# A nanobody against the C-terminal domain of an M1 peptidase

Let's begin with an arginine. It sat on a helix of our target, a jawed-vertebrate protein containing the peptidase M1 leukotriene A4 hydrolase/aminopeptidase C-terminal domain, and both the framework and CDR3 of our starting nanobody gathered around it.

Here is the target: PGPDVDLFLLSLCTVTKLLSHVPLQVHFTCLCPQDPLPLTHVKKMQDVYGFNTCMNSEIHFRWLRLCVRSKWEEAVPMALKMATEQGRMKFTRPLFREVFNFEKYREEAVRVFLAHRAAMHPVTSGLVAKDLKVDASQTTSL

And the starting nanobody: QVQLVETGGGLVQPGGSLRLSCTASGFTIKNENMTWYRQAPGKQRELVAVIYSRGNRTNYTDSVRGRFTISRDNTKNMVYLQMNSLKPEDTAVYYCNVVYLLSWGQGTQVTVSS

Predicted complex (target, then binder):
């Protein structure tokens, strides 16, 4: 990371501040790409915007997906927490997939799903099971 | 600074009982799904029991159903595992965890042998 990274982050801050009258969800969607970012960018965004504790679920969801895609390990437990606290498939299913795709934490995504699956809506749990490649030999009687 | 500390393990004969305790600090267990896992030597850690944040709902792995009871005391910020009719295959290090936590405490050793 060098001066260009810092200028990029400051540019995002500047743009977000100038558009402060626009809903924050719109700003985040426009400024936070779906592709992974360098870890230094993601950490700087947290320092500037504080999205780790964001109360808006739509922003928090998109932020955590970006963080996990960017291999920010500290975001993994936050993503799994949101996936197990929200009952809505639109948040739960993608968050489990993101953690599963982070190879270091793939087994953890499966472990957390298996511990939580009995509390999930059957449709959601079935789709997450397919996403996480959970088969009959991995389904304990929980 | 989330921390979970397991106590109550020991040596017990087959058919005996033990009660494990888990003390949580750095967060409040009231709204959390809490779990017990165990790991026998040379084996992968396995889920034993879960108690859901909606106070009276629990679930167990088949090998312990009917013998183990998970419970919680939200006012003391503690989770318990009552283990009855213990068998040698229950021998393991037992760990308490929040469903989403990725780090593990020291655990507490349970040894069931004649």
């Amino acid at each position: 990371p060098g001066p260009d990274v810092d200028l990029f982050l400051l540019s995002l801050c500047t743009v977000t501040k100038l558009l402060s009258h626009v809903p924050l969800q719109v700003h985040f969607t426009c400024l936070c790409p779906q592709d992974p970012l360098p870890l230094t960018h993601v950490k700087k965004m947290q320092d500037v915007y504080g999205f780790n504790t964001c109360m808006n679920s739509e922003i928090h969801f998109r932020w955590l997906r970006l963080c996990v895609r960017s291999k920010w390990e500290e975001a993994v437990p936050m993503a799994l927490k949101m996936a197990t606290e929200q009952g809505r498939m639109k948040f739960t299913r993608p968050l489990f997939r993101e953690v599963f795709n982070f190879e270091k934490y793939r087994e953890e995504a499966v472990r957390v799903f298996l511990a939580h699956r009995a509390a999930m809506h059957p449709v959601t749990s079935g789709l997450v099971a397919k996403d996480l490649k959970v088969d009959a030999s991995q389904t304990t009687s929980l | 600074q989330v921390q979970l500390v397991e106590t109550g393990g020991g040596l017990v004969q087959p058919g005996g009982s033990l009660r494990l305790s888990c003390t949580a600090s750095g967060f409040t267990i009231k709204n959390e799904n809490m779990t017990w896992y165990r790991q026998a030597p040379g084996k992968q850690r396995e889920l034993v029991a879960v108690i859901y944040s909606r106070g009276n709902r629990t679930n167990y792995t088949d090998s312990v159903r009917g013998r183990f009871t998970i419970s919680r005391d939200n006012t003391k910020n503690m989770v318990y595992l009552q283990m009855n009719s213990l068998k040698p295959e229950d021998t393991a290090v037992y760990y308490c965890n929040v469903v989403y936590l990725l780090s593990w405490g020291q655990g507490t050793q349970v040894t069931v042998s004649s």

Every structure here was computed, and every effect on binding was a model's judgment of the interface, with nothing measured. Numbering runs sequentially along each chain, without an antibody scheme.

That arginine was target Arg111. Binder Tyr37 and Trp104 lay against it, while Tyr37 and the backbone of binder Leu101 hydrogen-bonded to it. Nearby, CDR3 covered the target's helical surface from Val76 to Lys81, and CDR2 met the stretch from Ala115 to Ala119. A script chose the mutations, making each step from the best design so far, the current lead.

## Val99→Pro and Tyr100→Ser

Following Val99→Pro and Tyr100→Ser in CDR3, predicted affinity fell far below that of the start. Binder Val99 had only grazed target Thr84, Arg111, Val112, Ala115 and His116, but Tyr100 had rested on target Leu80 and Lys81 and hydrogen-bonded to the lysine. The variant could not be placed reliably. Serine lacks the ring's broad surface and proline constrains the backbone, so either could have been responsible.

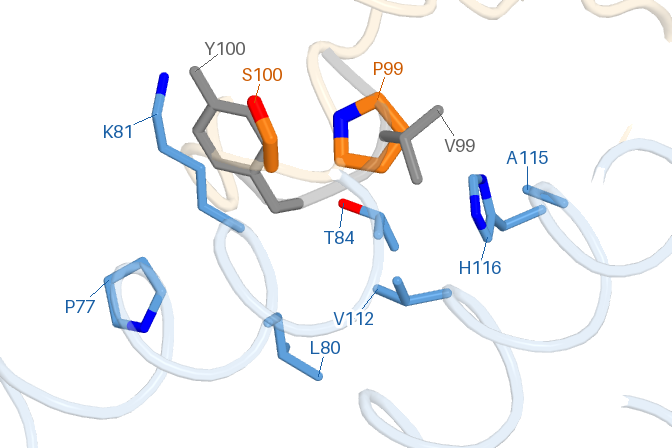
Val99→Pro and Tyr100→Ser, with old side chains in gray, new ones in orange, and target residues including Leu80, Lys81 and Thr84 in blue. These views use one predicted model apiece and draw its polar contacts as dashes; only those that persist from model to model count as bonds in the text.

## Asn97→Phe

For Asn97→Phe in CDR3, the computed verdict was a badly impaired binder. The asparagine had lightly brushed target Arg111, and with phenylalanine no dependable complex emerged. So faint a contact explains little, although a large ring may have crowded the binder residues around the arginine.

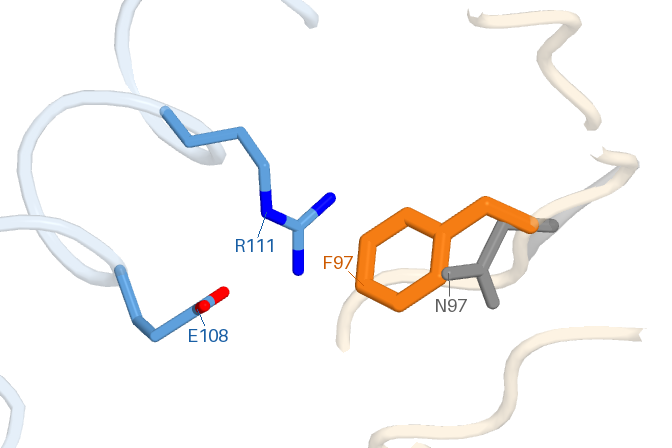
Asn97→Phe beside target Glu108 and Arg111.

## Tyr52→Ile

Here Tyr52→Ile in CDR2 lowered predicted binding sharply. The tyrosine had hydrogen-bonded to the backbone of target Ala115 and leaned on Ala119. The variant's position was uncertain. Isoleucine is shorter and has no hydroxyl, so it probably could replace neither the reach nor the bond.

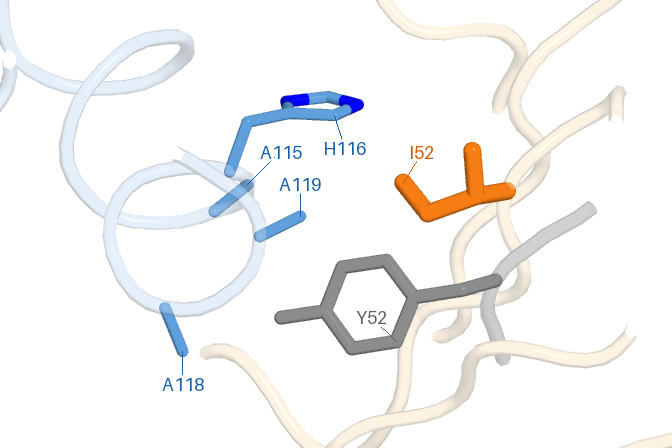
Tyr52→Ile with target Ala115, His116, Ala118 and Ala119.

## Arg57→Phe and Asn59→Gln

After Arg57→Phe and Asn59→Gln in CDR2, expected affinity dropped steeply against the current lead, still our starting design. Binder Arg57 had hydrogen-bonded to the backbone of target Ala118, and Asn59 had lain against target Leu142. No trustworthy arrangement replaced these contacts. A phenylalanine side chain cannot donate that hydrogen bond, a plausible cost, but the glutamine may have contributed too.

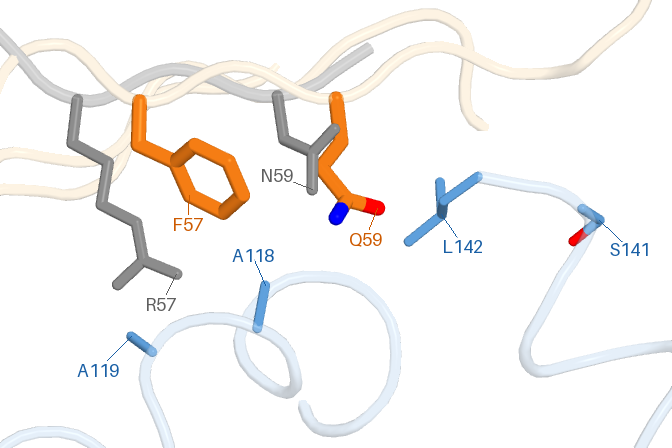
Arg57→Phe and Asn59→Gln near target Ala118, Ala119, Ser141 and Leu142.

## Glu32→Gln and Thr35→Ser

The CDR1 pair Glu32→Gln and Thr35→Ser was modelled as a much weaker binder. Binder Glu32 had formed a salt bridge with target Lys81, while Thr35 had just reached target Ala115. The variant had no well-defined docking. Glutamine removes the charge and serine removes a methyl group, and we cannot separate those losses.

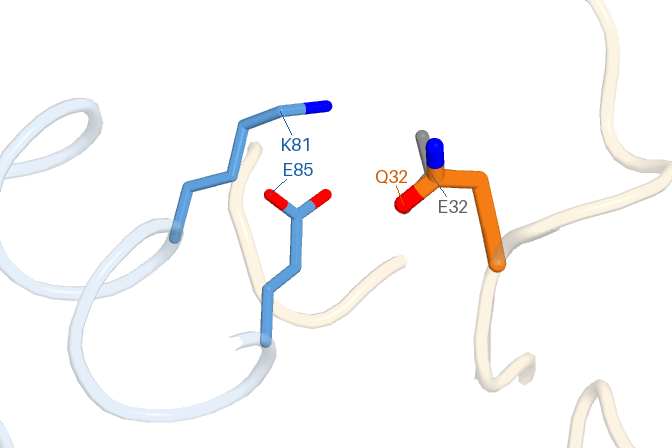
Glu32→Gln with target Lys81 and Glu85.

## Leu102→Asn

Leu102→Asn in CDR3 cut predicted binding severely. The leucine had nestled among target Val76, Pro77, Tyr105 and Glu108, and without it the model could not settle on a complex. That patch is largely nonpolar, so an amide would probably give up its water there for little return.

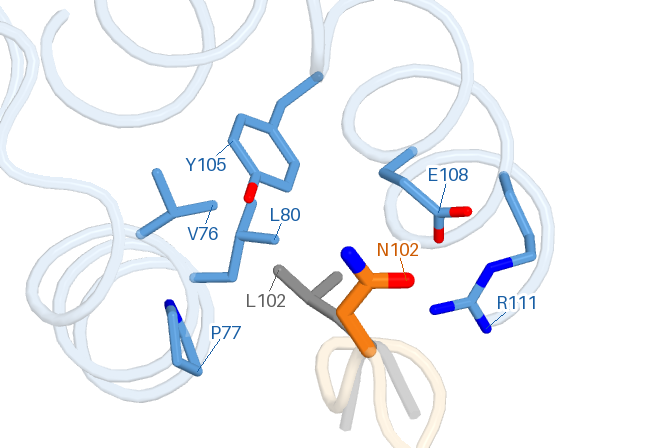
Leu102→Asn among target Val76, Pro77, Tyr105 and Glu108.

## Asn59→Phe and Val99→Asn

With Asn59→Phe in CDR2 and Val99→Asn in CDR3, predicted affinity increased. Binder position 59 exchanged its packing against target Leu142 for a glancing contact with Thr140, and Asn99 skimmed the same target residues that valine had. These contacts do not explain the gain, and neither mutation can claim it alone. Both were carried forward into the current lead.

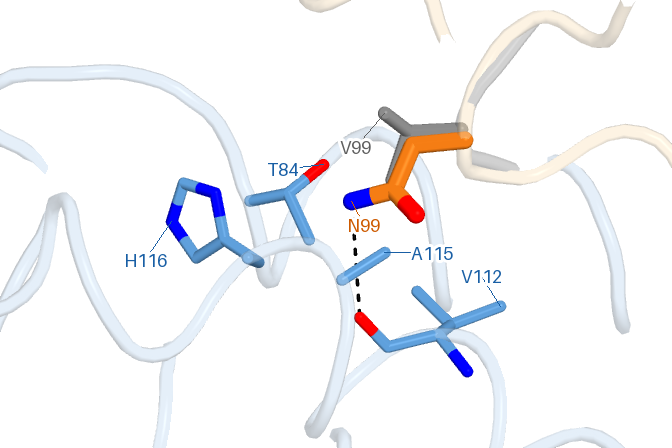
Val99→Asn facing target Thr84, Val112, Ala115 and His116.

## Phe59→Tyr and Tyr100→Leu

For Phe59→Tyr with Tyr100→Leu, the prediction was a greatly impaired binder. Binder Phe59 had scarcely met target Thr140, whereas Tyr100 had covered target Leu80 and Lys81. The new contacts could not be read with confidence. Leucine is hydrophobic but lacks a flat face, which may have mattered, as may the added hydroxyl at position 59.

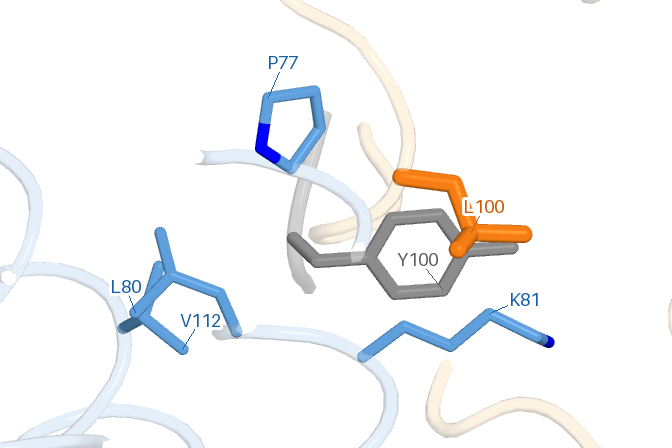
Tyr100→Leu near target Pro77, Leu80, Lys81 and Val112.

## Asn97→His and Leu102→Ile

Here Asn97→His and Leu102→Ile lowered modelled binding by a wide margin. The current lead had binder Asn97 at the edge of target Arg111 and Leu102 in its nonpolar patch, while the variant found no convincing placement. Histidine adds bulk, as phenylalanine had, and isoleucine branches closer to the backbone than leucine. Either change of shape might have spoiled the fit.

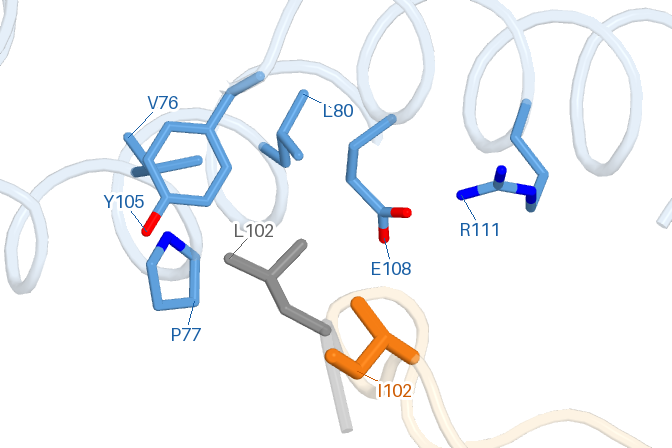
Leu102→Ile with target Val76, Pro77, Tyr105 and Glu108.

## Tyr52→Trp and Leu102→His

Following Tyr52→Trp and Leu102→His, computed affinity decreased greatly. Binder Tyr52 had bonded to the backbone of target Ala115 and lain along His116, Ala118 and Ala119. Now the nanobody docked differently. Trp52 sat on target Val76, Pro77, Leu80 and Glu108, much of Leu102's former patch, while His102 bonded to the backbone of target Thr84 and pressed against Glu85. Altering two anchors together apparently cost the original arrangement, and the new contacts did not compensate.

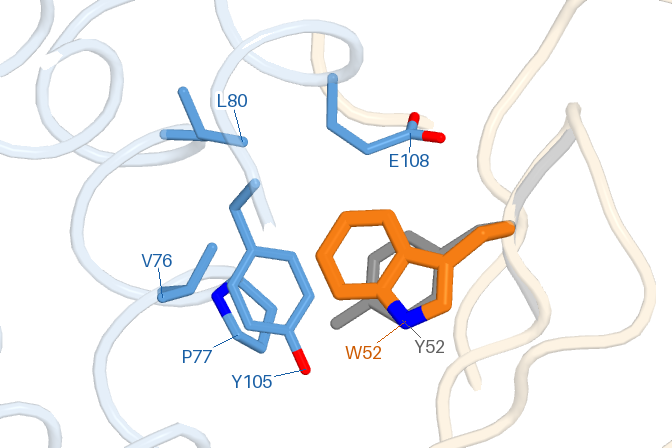
Tyr52→Trp with target Val76, Pro77, Leu80 and Glu108.

## Asn99→Thr

The Asn99→Thr variant was predicted to be an improved binder. Where asparagine had made only passing contacts, binder Thr99 packed against target Val112 and hydrogen-bonded through its backbone to Arg111. Binder Arg57 also gained contact with target Ala119. Threonine's branch and methyl group plausibly steadied the loop and suited the nonpolar neighbour. This became the current lead.

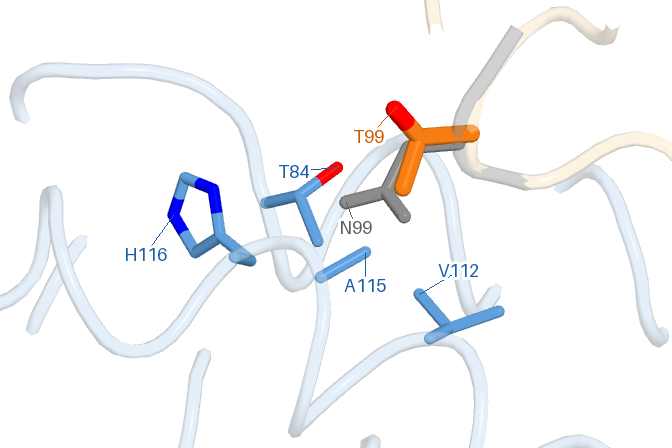
Asn99→Thr beside target Thr84, Val112, Ala115 and His116.

## Thr99→Val and Tyr100→Trp

Together, Thr99→Val and Tyr100→Trp raised predicted binding. Binder position 99, a valine once more, now rested on target Thr84 and Ala115 instead of engaging Arg111 and Val112. Trp100 kept target Leu80 and Lys81 and added Pro77, and binder Tyr52 gained packing against target Ala118. The larger indole probably covered more of the helix, though its share of the gain was not isolated. Both mutations joined the current lead.

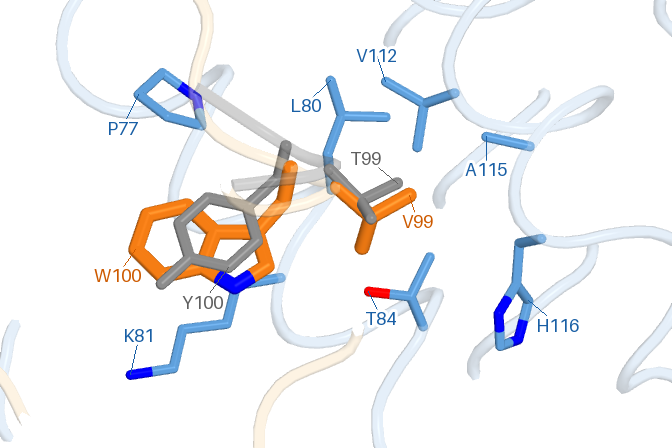
Thr99→Val and Tyr100→Trp with target Pro77, Leu80, Lys81, Thr84 and Ala115.

## Thr35→Ser and Val50→His

After Thr35→Ser in CDR1 and Val50→His in CDR2, expected affinity fell far short of the current lead's. Both binder residues had faced target Ala115, the valine closely and the threonine marginally. The variant gave no reliable structure for the complex. A bulkier, polar histidine may fit poorly against alanine's methyl group, but Thr35→Ser had now appeared in two losing pairs and could not be cleared.

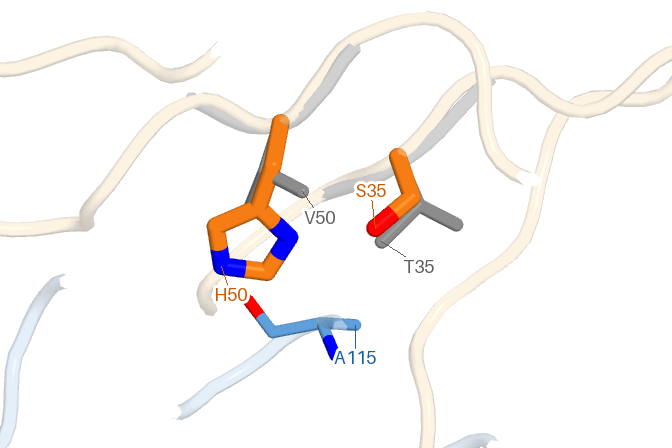
Thr35→Ser and Val50→His around target Ala115.

## Arg54→Leu and Val99→Ser

For Arg54→Leu in CDR2 with Val99→Ser, the computed verdict was a far poorer binder. Leu54 still lay against target Gln86, as arginine had. Ser99, however, lost valine's packing on target Thr84 and Ala115 and merely brushed Thr84, Arg111 and Val112. Serine may have left that space underfilled, although losing the charge at position 54 could also have counted.

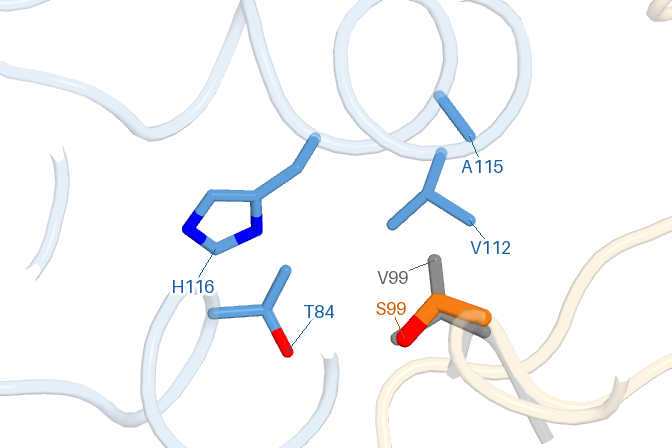
Val99→Ser near target Thr84, Val112, Ala115 and His116.

## Val99→His

On its own, Val99→His lowered predicted binding drastically. The valine had fitted against target Thr84 and Ala115, whereas histidine left the docking unresolved. Its ring was probably too large for a spot that had accommodated valine, threonine and asparagine.

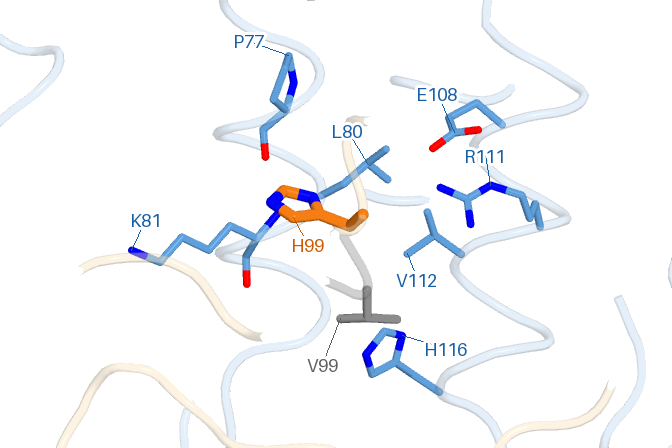
Val99→His among target Leu80, Arg111, Val112 and His116.

## Glu32→Thr and Arg54→Ile

With Glu32→Thr and Arg54→Ile, modelled affinity decreased steeply. In the current lead, binder Glu32 only grazed target Lys81, and Thr32 made a similarly faint contact with Glu85. Ile54 lost arginine's contact with target Gln86 and found no lasting partner. Binder Trp100 gained a hydrogen bond to target Glu85, evidently not enough. Both pairs that removed Arg54 fared poorly, which suggests a role for it without proving one.

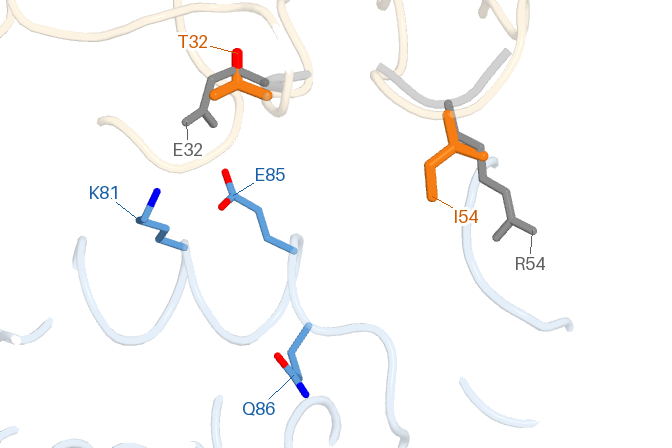
Glu32→Thr and Arg54→Ile with target Lys81, Glu85 and Gln86.

## The resulting design: Asn59→Phe and Tyr100→Trp

The best design came from the Thr99→Val and Tyr100→Trp step, and it was predicted to bind far better than the start, with a confidently modelled interface. Because position 99 had returned to valine, only Phe59 and Trp100 were new.

Its sequence was: QVQLVETGGGLVQPGGSLRLSCTASGFTIKNENMTWYRQAPGKQRELVAVIYSRGNRTFYTDSVRGRFTISRDNTKNMVYLQMNSLKPEDTAVYYCNVVWLLSWGQGTQVTVSS

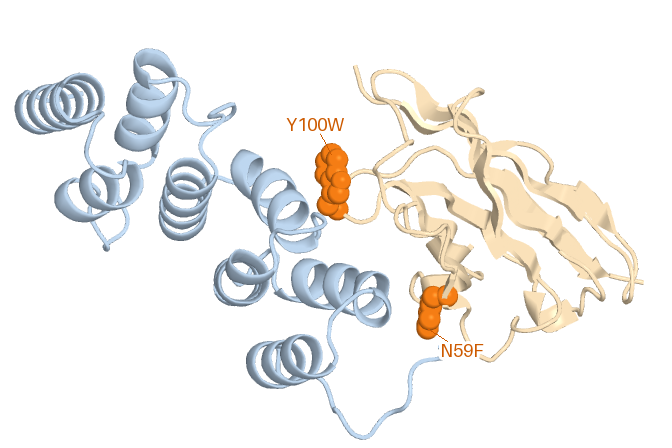
The whole final complex, with the target in pale blue, the binder in pale orange, and the Asn59→Phe and Tyr100→Trp side chains as orange spheres.

So what did this target want? In CDR3, the predictions favored a broad aromatic at position 100 over target Pro77, Leu80 and Lys81, and leucine at 102 against target Val76, Pro77, Tyr105 and Glu108. At 99 they favored a compact, branched valine or threonine. Binder Tyr37, Trp104 and the Leu101 backbone still held target Arg111, though no step tested them.

In CDR2, they favored Tyr52 and Arg57, long hydrogen-bond donors that reached the target backbone at Ala115 and Ala118. Nonpolar side chains covered those same alanines, with Val50 and framework Leu47 on Ala115 and Phe59 ending up on Ala118. Binder Arg54 lay on target Gln86, while the untested framework residues Asp62 and Arg65 bonded to target Ser141, and Arg65 also to the Leu142 backbone.

As for what to avoid, single mutations argued against phenylalanine at binder position 97, histidine at 99, isoleucine at 52 and asparagine at 102. Paired mutations warned, less conclusively, against losing the ring at 100 or the charges at 32, 54 and 57. Above all, the predictions favored close nonpolar coverage of these helices, with the hydrogen bonds to Arg111 and the target backbone kept intact.